A binder at this site faces a mixed chemical problem: it must fit against nonpolar side chains on helices and a neighbouring loop while accommodating the charged and polar groups among them. The target is an outer membrane lipoprotein BamD-like domain-containing protein from Phaeodactylibacter, and the binder is a nanobody. All structures and binding effects here are model predictions, and experiments might show something different.

Target sequence: MKTLNILTFALAALIFTACGDPSRMADEDKPKDRLAEEILALEGTLKKQMDNPTIDTASAVSLIIKSDLFADRFQQDSLTPHFLFKSGAVARGIGQYEKAIDLWDRVVTVYPDFEKVPESLFFQGFTYDNDLENMPKAEEKYEAFLQQFPKHPIAKDAKMLLAVVQSGKSANEVVKEFQQNNQATE

Starting nanobody: QVQLQESGGGLVMTGGSLRLSCAVSGRTLLSYIIAWFRQAPGKEREFVSGMNGLSGNTYSADSVKDRFTISRDKTKNTVYLQMNSLKPEDTAVYYCAAASPKGNVRNTSPSRYDYWGQGTQVTVSS

The two are predicted to dock like this:
């Protein structure tokens, strides 16, 4: 009697949960629009929290996982590169630096016409430089950015960052050289 | 190994203005969050105003946000604090500090800042 009641209650609770709470669906089974709504809601939650001194790590992790899955399932959806780009910034914000670089790499390689490709490539370099202290990889990304997007608004900053990475000179020496070179050519 | 050097402190009358400078050397200011802190006699260091060196995004303490403005000149590798409408309670040693770029400008704890300048005295007299 008790074991049958427990099984009946558990079955009813399982059925009720599956029918009455769509958030309990596995993300792999959610319709595209539902998964996109959940990602957008998490972006909104994190945006509302950006005045806070700390980030909601649980929401950030959930956003990253769902954005990854959305990109795997719906590679050709117009939202996909936007989700990858924003989740890269969120991943960096919680210290998942390699994950951030991977998410931005998918933007750069899979969606070459996406408007934030230049920023994705630059932020890969910046993350290698400043978060991972991997100077060879930082140099590679900054050089690729400058080669592909030499007129981008960030290009002058990228040149200065690259010069410091390459030279081991102080930033003041690099800045002075840029001022002298720019005055001579401008 | 970034280094920070403050200048521009001094004696000023109530209601006056000063501009502090933080000369950044060793690395570019673009790689850091740069912030001003202050320490009055017998008090703990308190956050004044901070800036993300790359994006230019800023955050200032409520007590100063209407009077103080943080800014930068990337071509001089220098961060500034413009202080207007100064009050006697603004009297303090002012420090420039730098944190790694993974920090948030709203992270106001002194312990999150890895590099510090020597400080510059600001004295506001009646």
């Amino acid at each position: 009697m008790k074991t049958l009641n427990i099984l009946t209650f558990a079955l009813a609770a399982l059925i009720f949960t599956a029918c009455g709470d769509p958030s309990r669906m596995a993300d792999e089974d959610k319709p595209k629009d539902r998964l996109a709504e959940e990602i957008l809601a998490l972006e909104g939650t994190l945006k509302k929290q950006m005045d806070n001194p700390t980030i909601d790590t649980a929401s950030a992790v959930s956003l990253i996982i769902k954005s990854d899955l959305f990109a795997d399932r719906f590679q050709q959806d117009s939202l996909t590169p936007h989700f990858l780009f924003k989740s890269g910034a969120v991943a960096r914000g919680i210290g998942q630096y390699e994950k951030a670089i991977d998410l931005w790499d998918r933007v750069v390689t899979v969606y070459p016409d996406f408007e934030k490709v230049p920023e994705s490539l630059f932020f890969q370099g910046f993350t290698y430089d400043n978060d991972l202290e991997n100077m060879p990889k930082a140099e590679e990304k900054y050089e690729a950015f400058l080669q592909q997007f030499p007129k981008h608004p960030i290009a002058k900053d990228a040149k200065m960052l690259l010069a410091v990475v390459q030279s081991g000179k102080s930033a003041n020496e690099v800045v002075k050289e840029f001022q002298q070179n720019n005055q001579a050519t401008e | 190994q970034v280094q920070l050097q403050e200048s521009g402190g001094g004696l000023v009358m109530t209601g006056g203005s000063l501009r502090l400078s933080c000369a950044v050397s060793g690395r570019t200011l673009l790689s850091y969050i740069i912030a001003w802190f202050r320490q009055a006699p017998g008090k703990e260091r308190e956050f004044v105003s901070g800036m993300n060196g790359l994006s230019g995004n800023t955050y200032s303490a409520d007590s100063v946000k209407d009077r103080f403005t943080i800014s930068r000149d990337k071509t001089k590798n220098t961060v500034y604090l413009q202080m207007n409408s100064l009050k006697p309670e603004d009297t303090a040693v002012y420090y420039c500090a730098a944190a790694s770029p993974k920090g948030n400008v709203r992270n106001t704890s002194p312990s999150r800042y890895d590099y510090w300048g020597q400080g510059t005295q600001v004295t506001v007299s009646s």

Numbering runs sequentially along each chain, without an antibody scheme. Mutations are always in the nanobody, and each candidate is built from and compared with the best design so far.

Q: In CDR1, R27 forms a salt bridge with target D129, and both R27 and S31 hydrogen-bond to target N130. What do R27I and S31Y do?

A: They are predicted to destabilize the complex greatly. No reliable binding arrangement emerges, perhaps because isoleucine cannot replace the polar links and tyrosine needs more room.

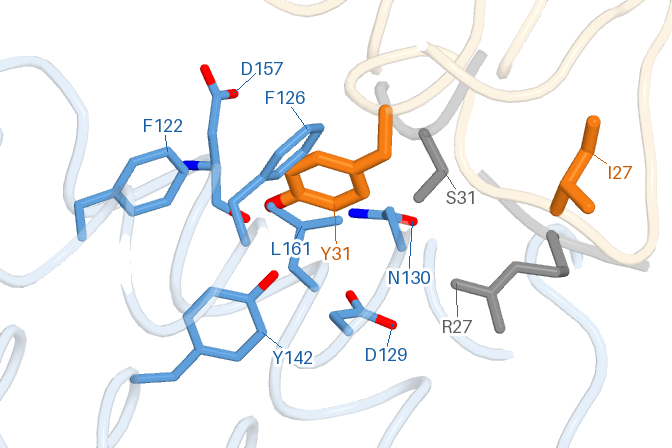
R27I and S31Y near target D129 and N130, with old side chains gray, new ones orange and target residues blue. Throughout, dashed lines are the polar contacts of just the one model drawn; the text follows the consensus of the predictions, so the two can differ.

Q: In CDR3, P101 rests against target F126 and N130, while N104 grazes target M50 and N52. What about P101Y with N104L?

A: This candidate is predicted to bind far better and becomes the best design so far. The nanobody shifts: L104 meets target I55, V90 and G93, V105 reaches target M50 and I55, and L54 gains target F123. Y101 has no steady partner, so burying the new leucine is the likelier cause.

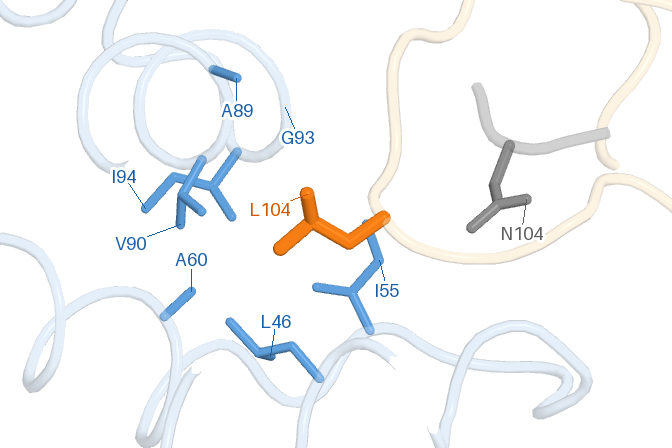
N104L among target I55, V90 and G93.

Q: L54 in CDR2 touches target F122, F123, F126 and D157. K102 pairs with target D131 but sits near the like charge of target R92. How do L54F and K102R fare?

A: The pair is predicted to bind worse. F54 trades target F126 and D157 for I154, and R102 lies against target G93 without the salt bridge. Either loss could matter.

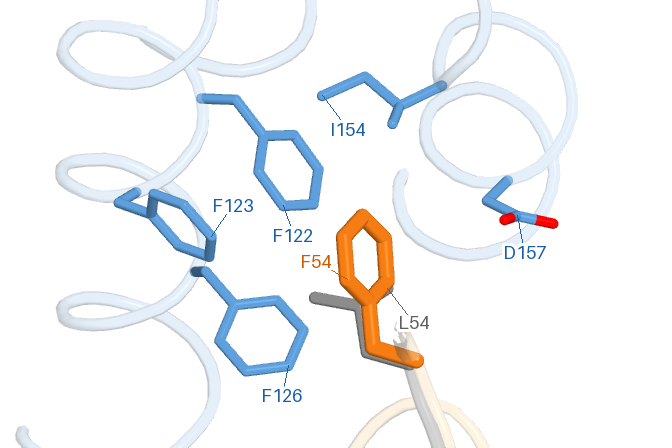
L54F beside target F122, F123, F126 and I154.

Q: K102 bridges to target D131, while G103 has no steady contact. What follows from K102W and G103N?

A: Predicted binding is worse. W102 and N103 only brush target R92 and G93, respectively, and L54 loses target D157. A new backbone hydrogen bond from V24 to target N172 apparently cannot replace the salt bridge.

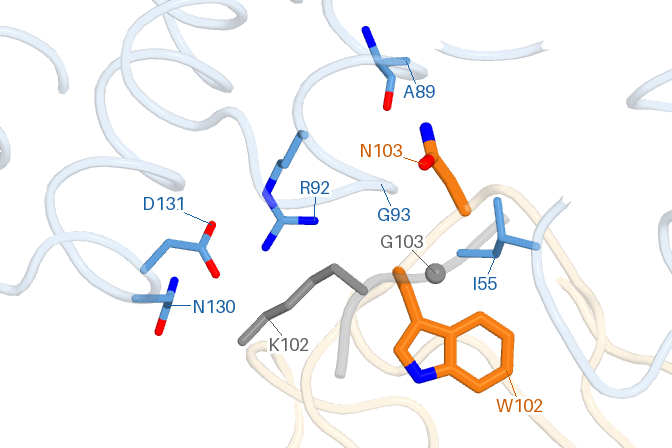
K102W and G103N near target R92, G93 and D131.

Q: L54 lies against the target's phenylalanines, and V105 against target M50 and I55. What happens with L54A and V105W?

A: The complex is predicted to be strongly destabilized, and the nanobody's placement is uncertain. Alanine may leave a gap, while tryptophan may crowd the target loop.

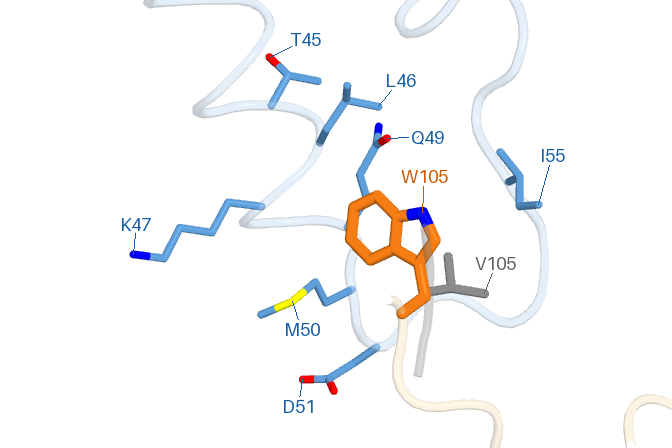
V105W near target M50 and I55, overlaid on the earlier arrangement.

Q: G103 lacks a steady partner, and L104 nestles among target I55, V90 and G93. What do G103H and L104N bring?

A: Much worse binding is predicted. H103 finds no lasting contact, N104 merely skims target M50 and N52, and V105 loses its packing. New contacts with target R92 and P53 seem a poor exchange for the buried leucine.

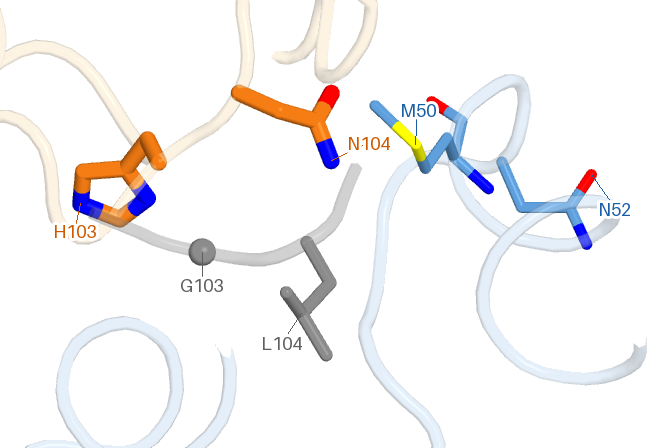
G103H and L104N with target M50 and N52.

Q: V105 contacts target M50 and I55, and R112 in CDR3 hydrogen-bonds to the backbone of target P53. How about V105L with R112Q?

A: Together they are predicted to stabilize the complex, and both are carried forward. Q112 keeps the hydrogen bond, while L105 adds target T54. The longer side chain plausibly covers the loop more fully, though neither mutation is tested alone.

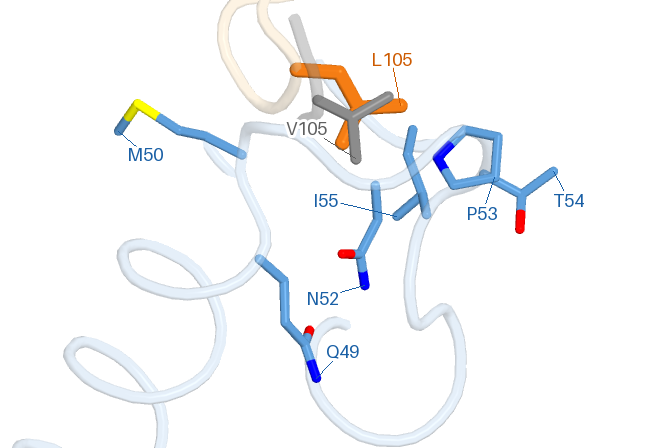
V105L beside target M50, T54 and I55.

Q: In CDR1, L30 leans on target D157, M160 and L161, and S31 bonds to target N130. What comes of L30E and S31G?

A: The candidate is predicted to bind far worse, with no dependable placement. Glutamate would put negative charge beside an aspartate and nonpolar side chains, and glycine removes the bonding hydroxyl.

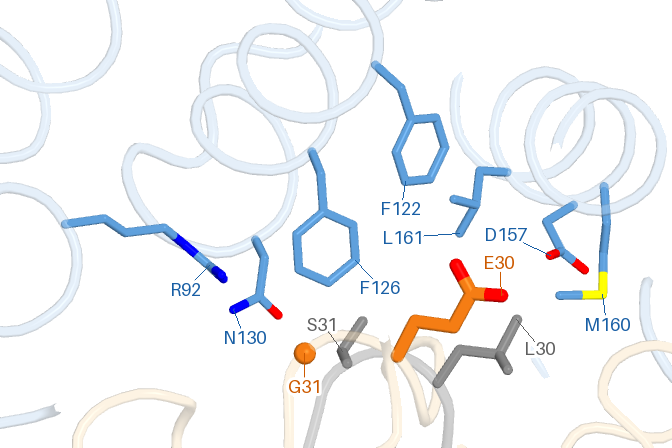
L30E and S31G near target N130, D157, M160 and L161.

Q: Y101 makes a backbone hydrogen bond with target R92. R106 in CDR3 lies along target M50 and D51, forming a salt bridge with the latter. What do Y101F and R106Y change?

A: They are predicted to destabilize the complex severely. F101 contacts target R92 and F126, but Y106 keeps only a backbone bond to target M50, and L54 loses target F123 and D157. The missing charge pair probably contributes.

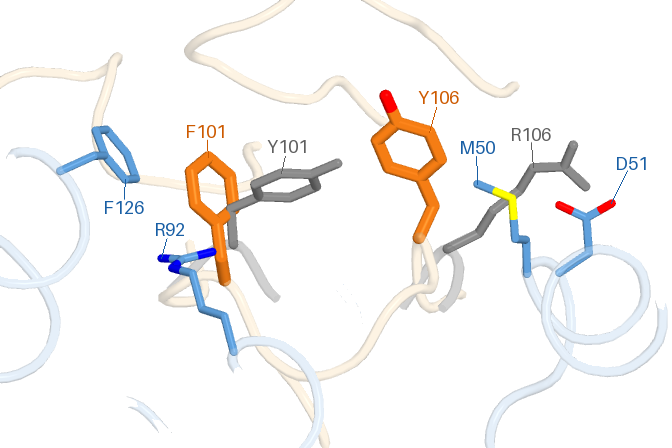
Y101F and R106Y with target M50, D51, R92 and F126.

Q: K102 now bonds to target Y97 as well as D131, and L104 sits against target I55, V90 and G93. What about K102G with L104N?

A: Binding is predicted to be much worse. No trustworthy arrangement shows why, but removing polar links and nonpolar packing together is a plausible cause.

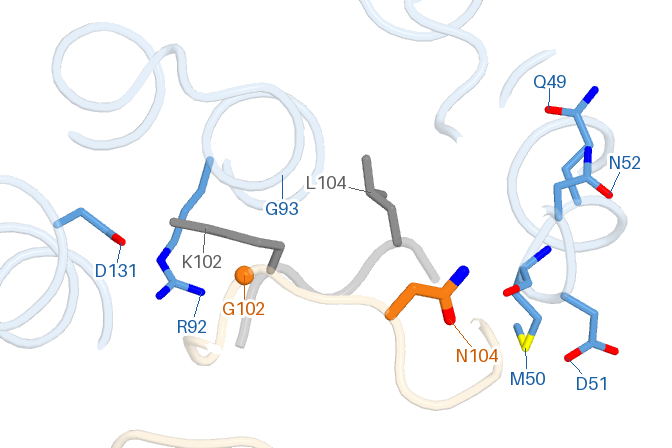
K102G and L104N near target M50, G93 and D131, overlaid on the earlier arrangement.

Q: L104 and L105 together cover target M50, T54, I55, V90 and G93. What if L104N and L105V restore the starting residues?

A: A large destabilization is predicted. N104 hydrogen-bonds to the backbone of target M50, V105 loses steady contact, and K102 loses its salt bridge. Valine packs here when next to L104, so the asparagine is the main suspect.

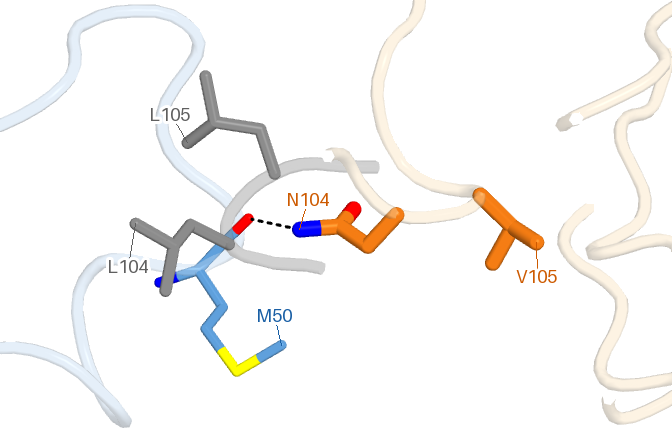
L104N and L105V beside target M50.

Q: L104 contacts target I55, V90 and G93, whereas T108 in CDR3 has no steady partner. How do L104S and T108V fare?

A: This pair is predicted to bind far worse. S104 bonds to the backbone of target D51, and V108 stays unengaged. Again, a hydrogen bond appears unable to replace leucine's packing.

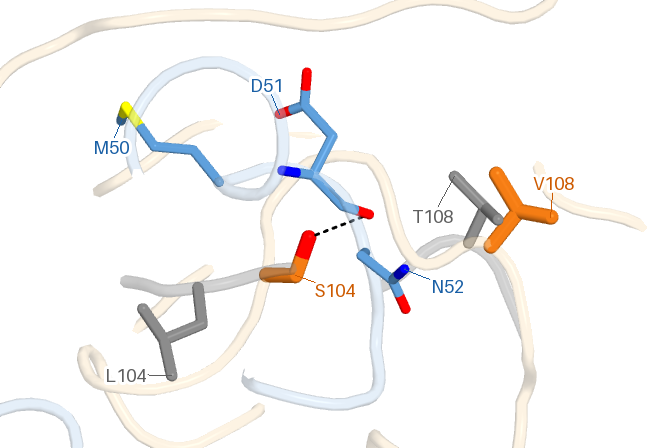
L104S and T108V near target M50, D51 and N52.

Q: R27 links to target D129 and N130, and Y101 has its backbone bond with target R92. What results from R27Y and Y101V?

A: The prediction is a greatly destabilized complex with no well-defined arrangement. Losing arginine's salt bridge may matter, as with R27I, but the valine could also be responsible.

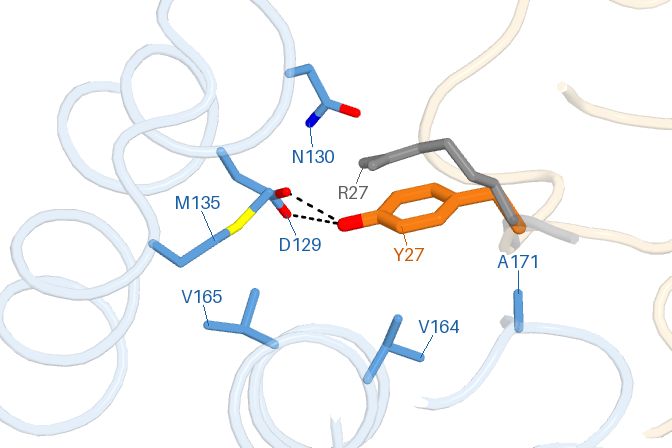
R27Y near target D129 and N130.

Q: K102 engages target Y97 and D131, and L105 touches target M50, T54 and I55. What do K102H and L105H do?

A: The candidate is predicted to bind worse. H105 keeps those contacts and adds a hydrogen bond to the backbone of target N52. H102 makes only glancing contacts, which points to the lost salt bridge as the likelier cost.

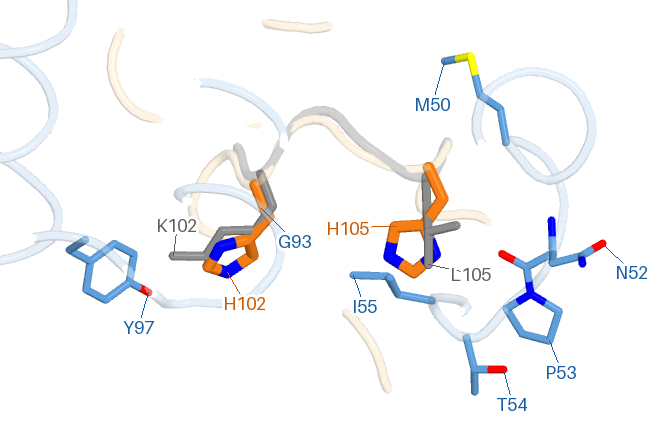
K102H and L105H with target M50, N52, I55 and Y97.

Q: Neither the nanobody's N52 in CDR2 nor its S100 in CDR3 steadily touches the target. What happens with N52E and S100K?

A: Better binding is predicted, making this the best design so far. E52 has no steady partner, K100 only grazes target N130 and E133, and hydrogen bonds from R27 and K102 disappear. K102 no longer sits close to target R92, which may ease repulsion, but the contacts do not clearly explain the gain.

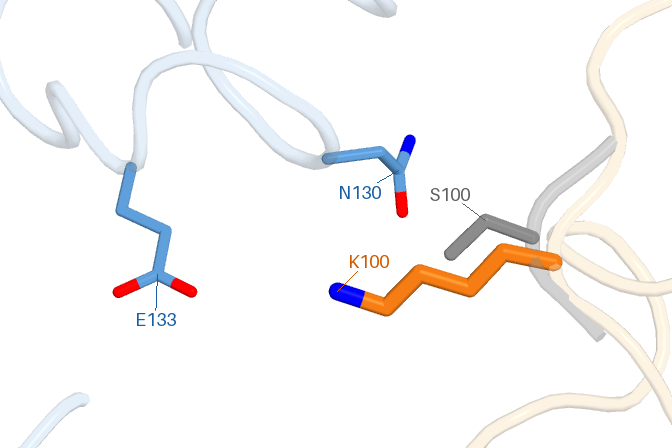
S100K near target N130 and E133.

Q: L30 meets target D157, M160 and L161, and L54 meets target F122, F123, F126 and D157. How about L30V with L54I?

A: These mutations are predicted to destabilize the complex. Both positions lose target D157, and I54 exchanges target F123 for I154. Side chains that branch nearer the backbone seem to fit less well than leucine.

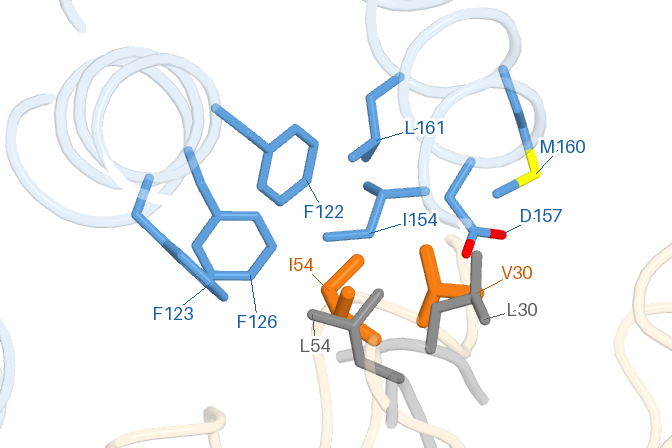
L30V and L54I among target F122, F123, D157 and M160.

Q: L105 covers target M50, T54 and I55, while T108 lightly touches target D51. What follows from L105H and T108Y?

A: Predicted binding is essentially unchanged, and neither mutation is kept. H105 loses target T54 but bonds to the backbone of target N52, while Y108 rests against and hydrogen-bonds to target D51. Gains and losses may cancel.

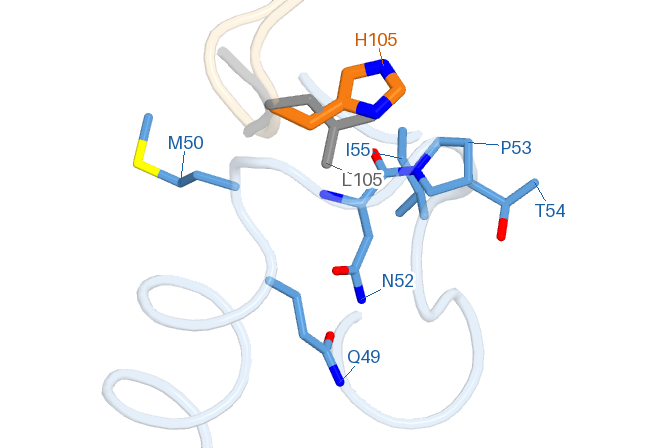
L105H beside target M50, N52, T54 and I55.

The overall best design carries N52E, S100K, P101Y, N104L, V105L and R112Q, and is predicted to bind far better than the start, with a confidently modelled interface.

Final nanobody: QVQLQESGGGLVMTGGSLRLSCAVSGRTLLSYIIAWFRQAPGKEREFVSGMEGLSGNTYSADSVKDRFTISRDKTKNTVYLQMNSLKPEDTAVYYCAAAKYKGLLRNTSPSQYDYWGQGTQVTVSS

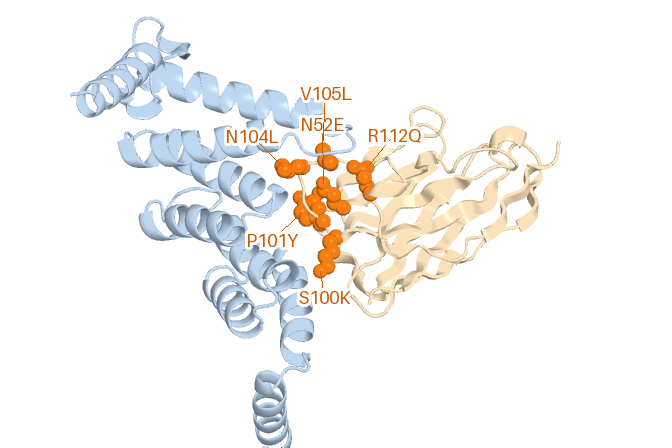
The final complex, with the target pale blue, the nanobody pale orange and side chains that differ from the start as orange spheres.

What does this target want from a binder? Because the mutations come in pairs, single-position preferences are inferences. The predictions most consistently favor leucine at 104, against target I55, V90 and G93. Position 105 suits a medium-sized side chain along target M50 and I55, with leucine favored and histidine apparently tolerated. Leucines at 54 and 30 cover the target's phenylalanine cluster and its M160 and L161.

Around this core, the predictions favor positive side chains facing target aspartates: R106 with target D51, K102 with target D131 and probably R27 with target D129. Framework K74, never varied, pairs with target D157. S31, Y101 and Q112 add hydrogen bonds to target N130, R92 and P53, respectively. The predictions argue against small polar residues at 104, tryptophan at 105, negative charge at 30, reshaping L54, and giving up the salt bridges.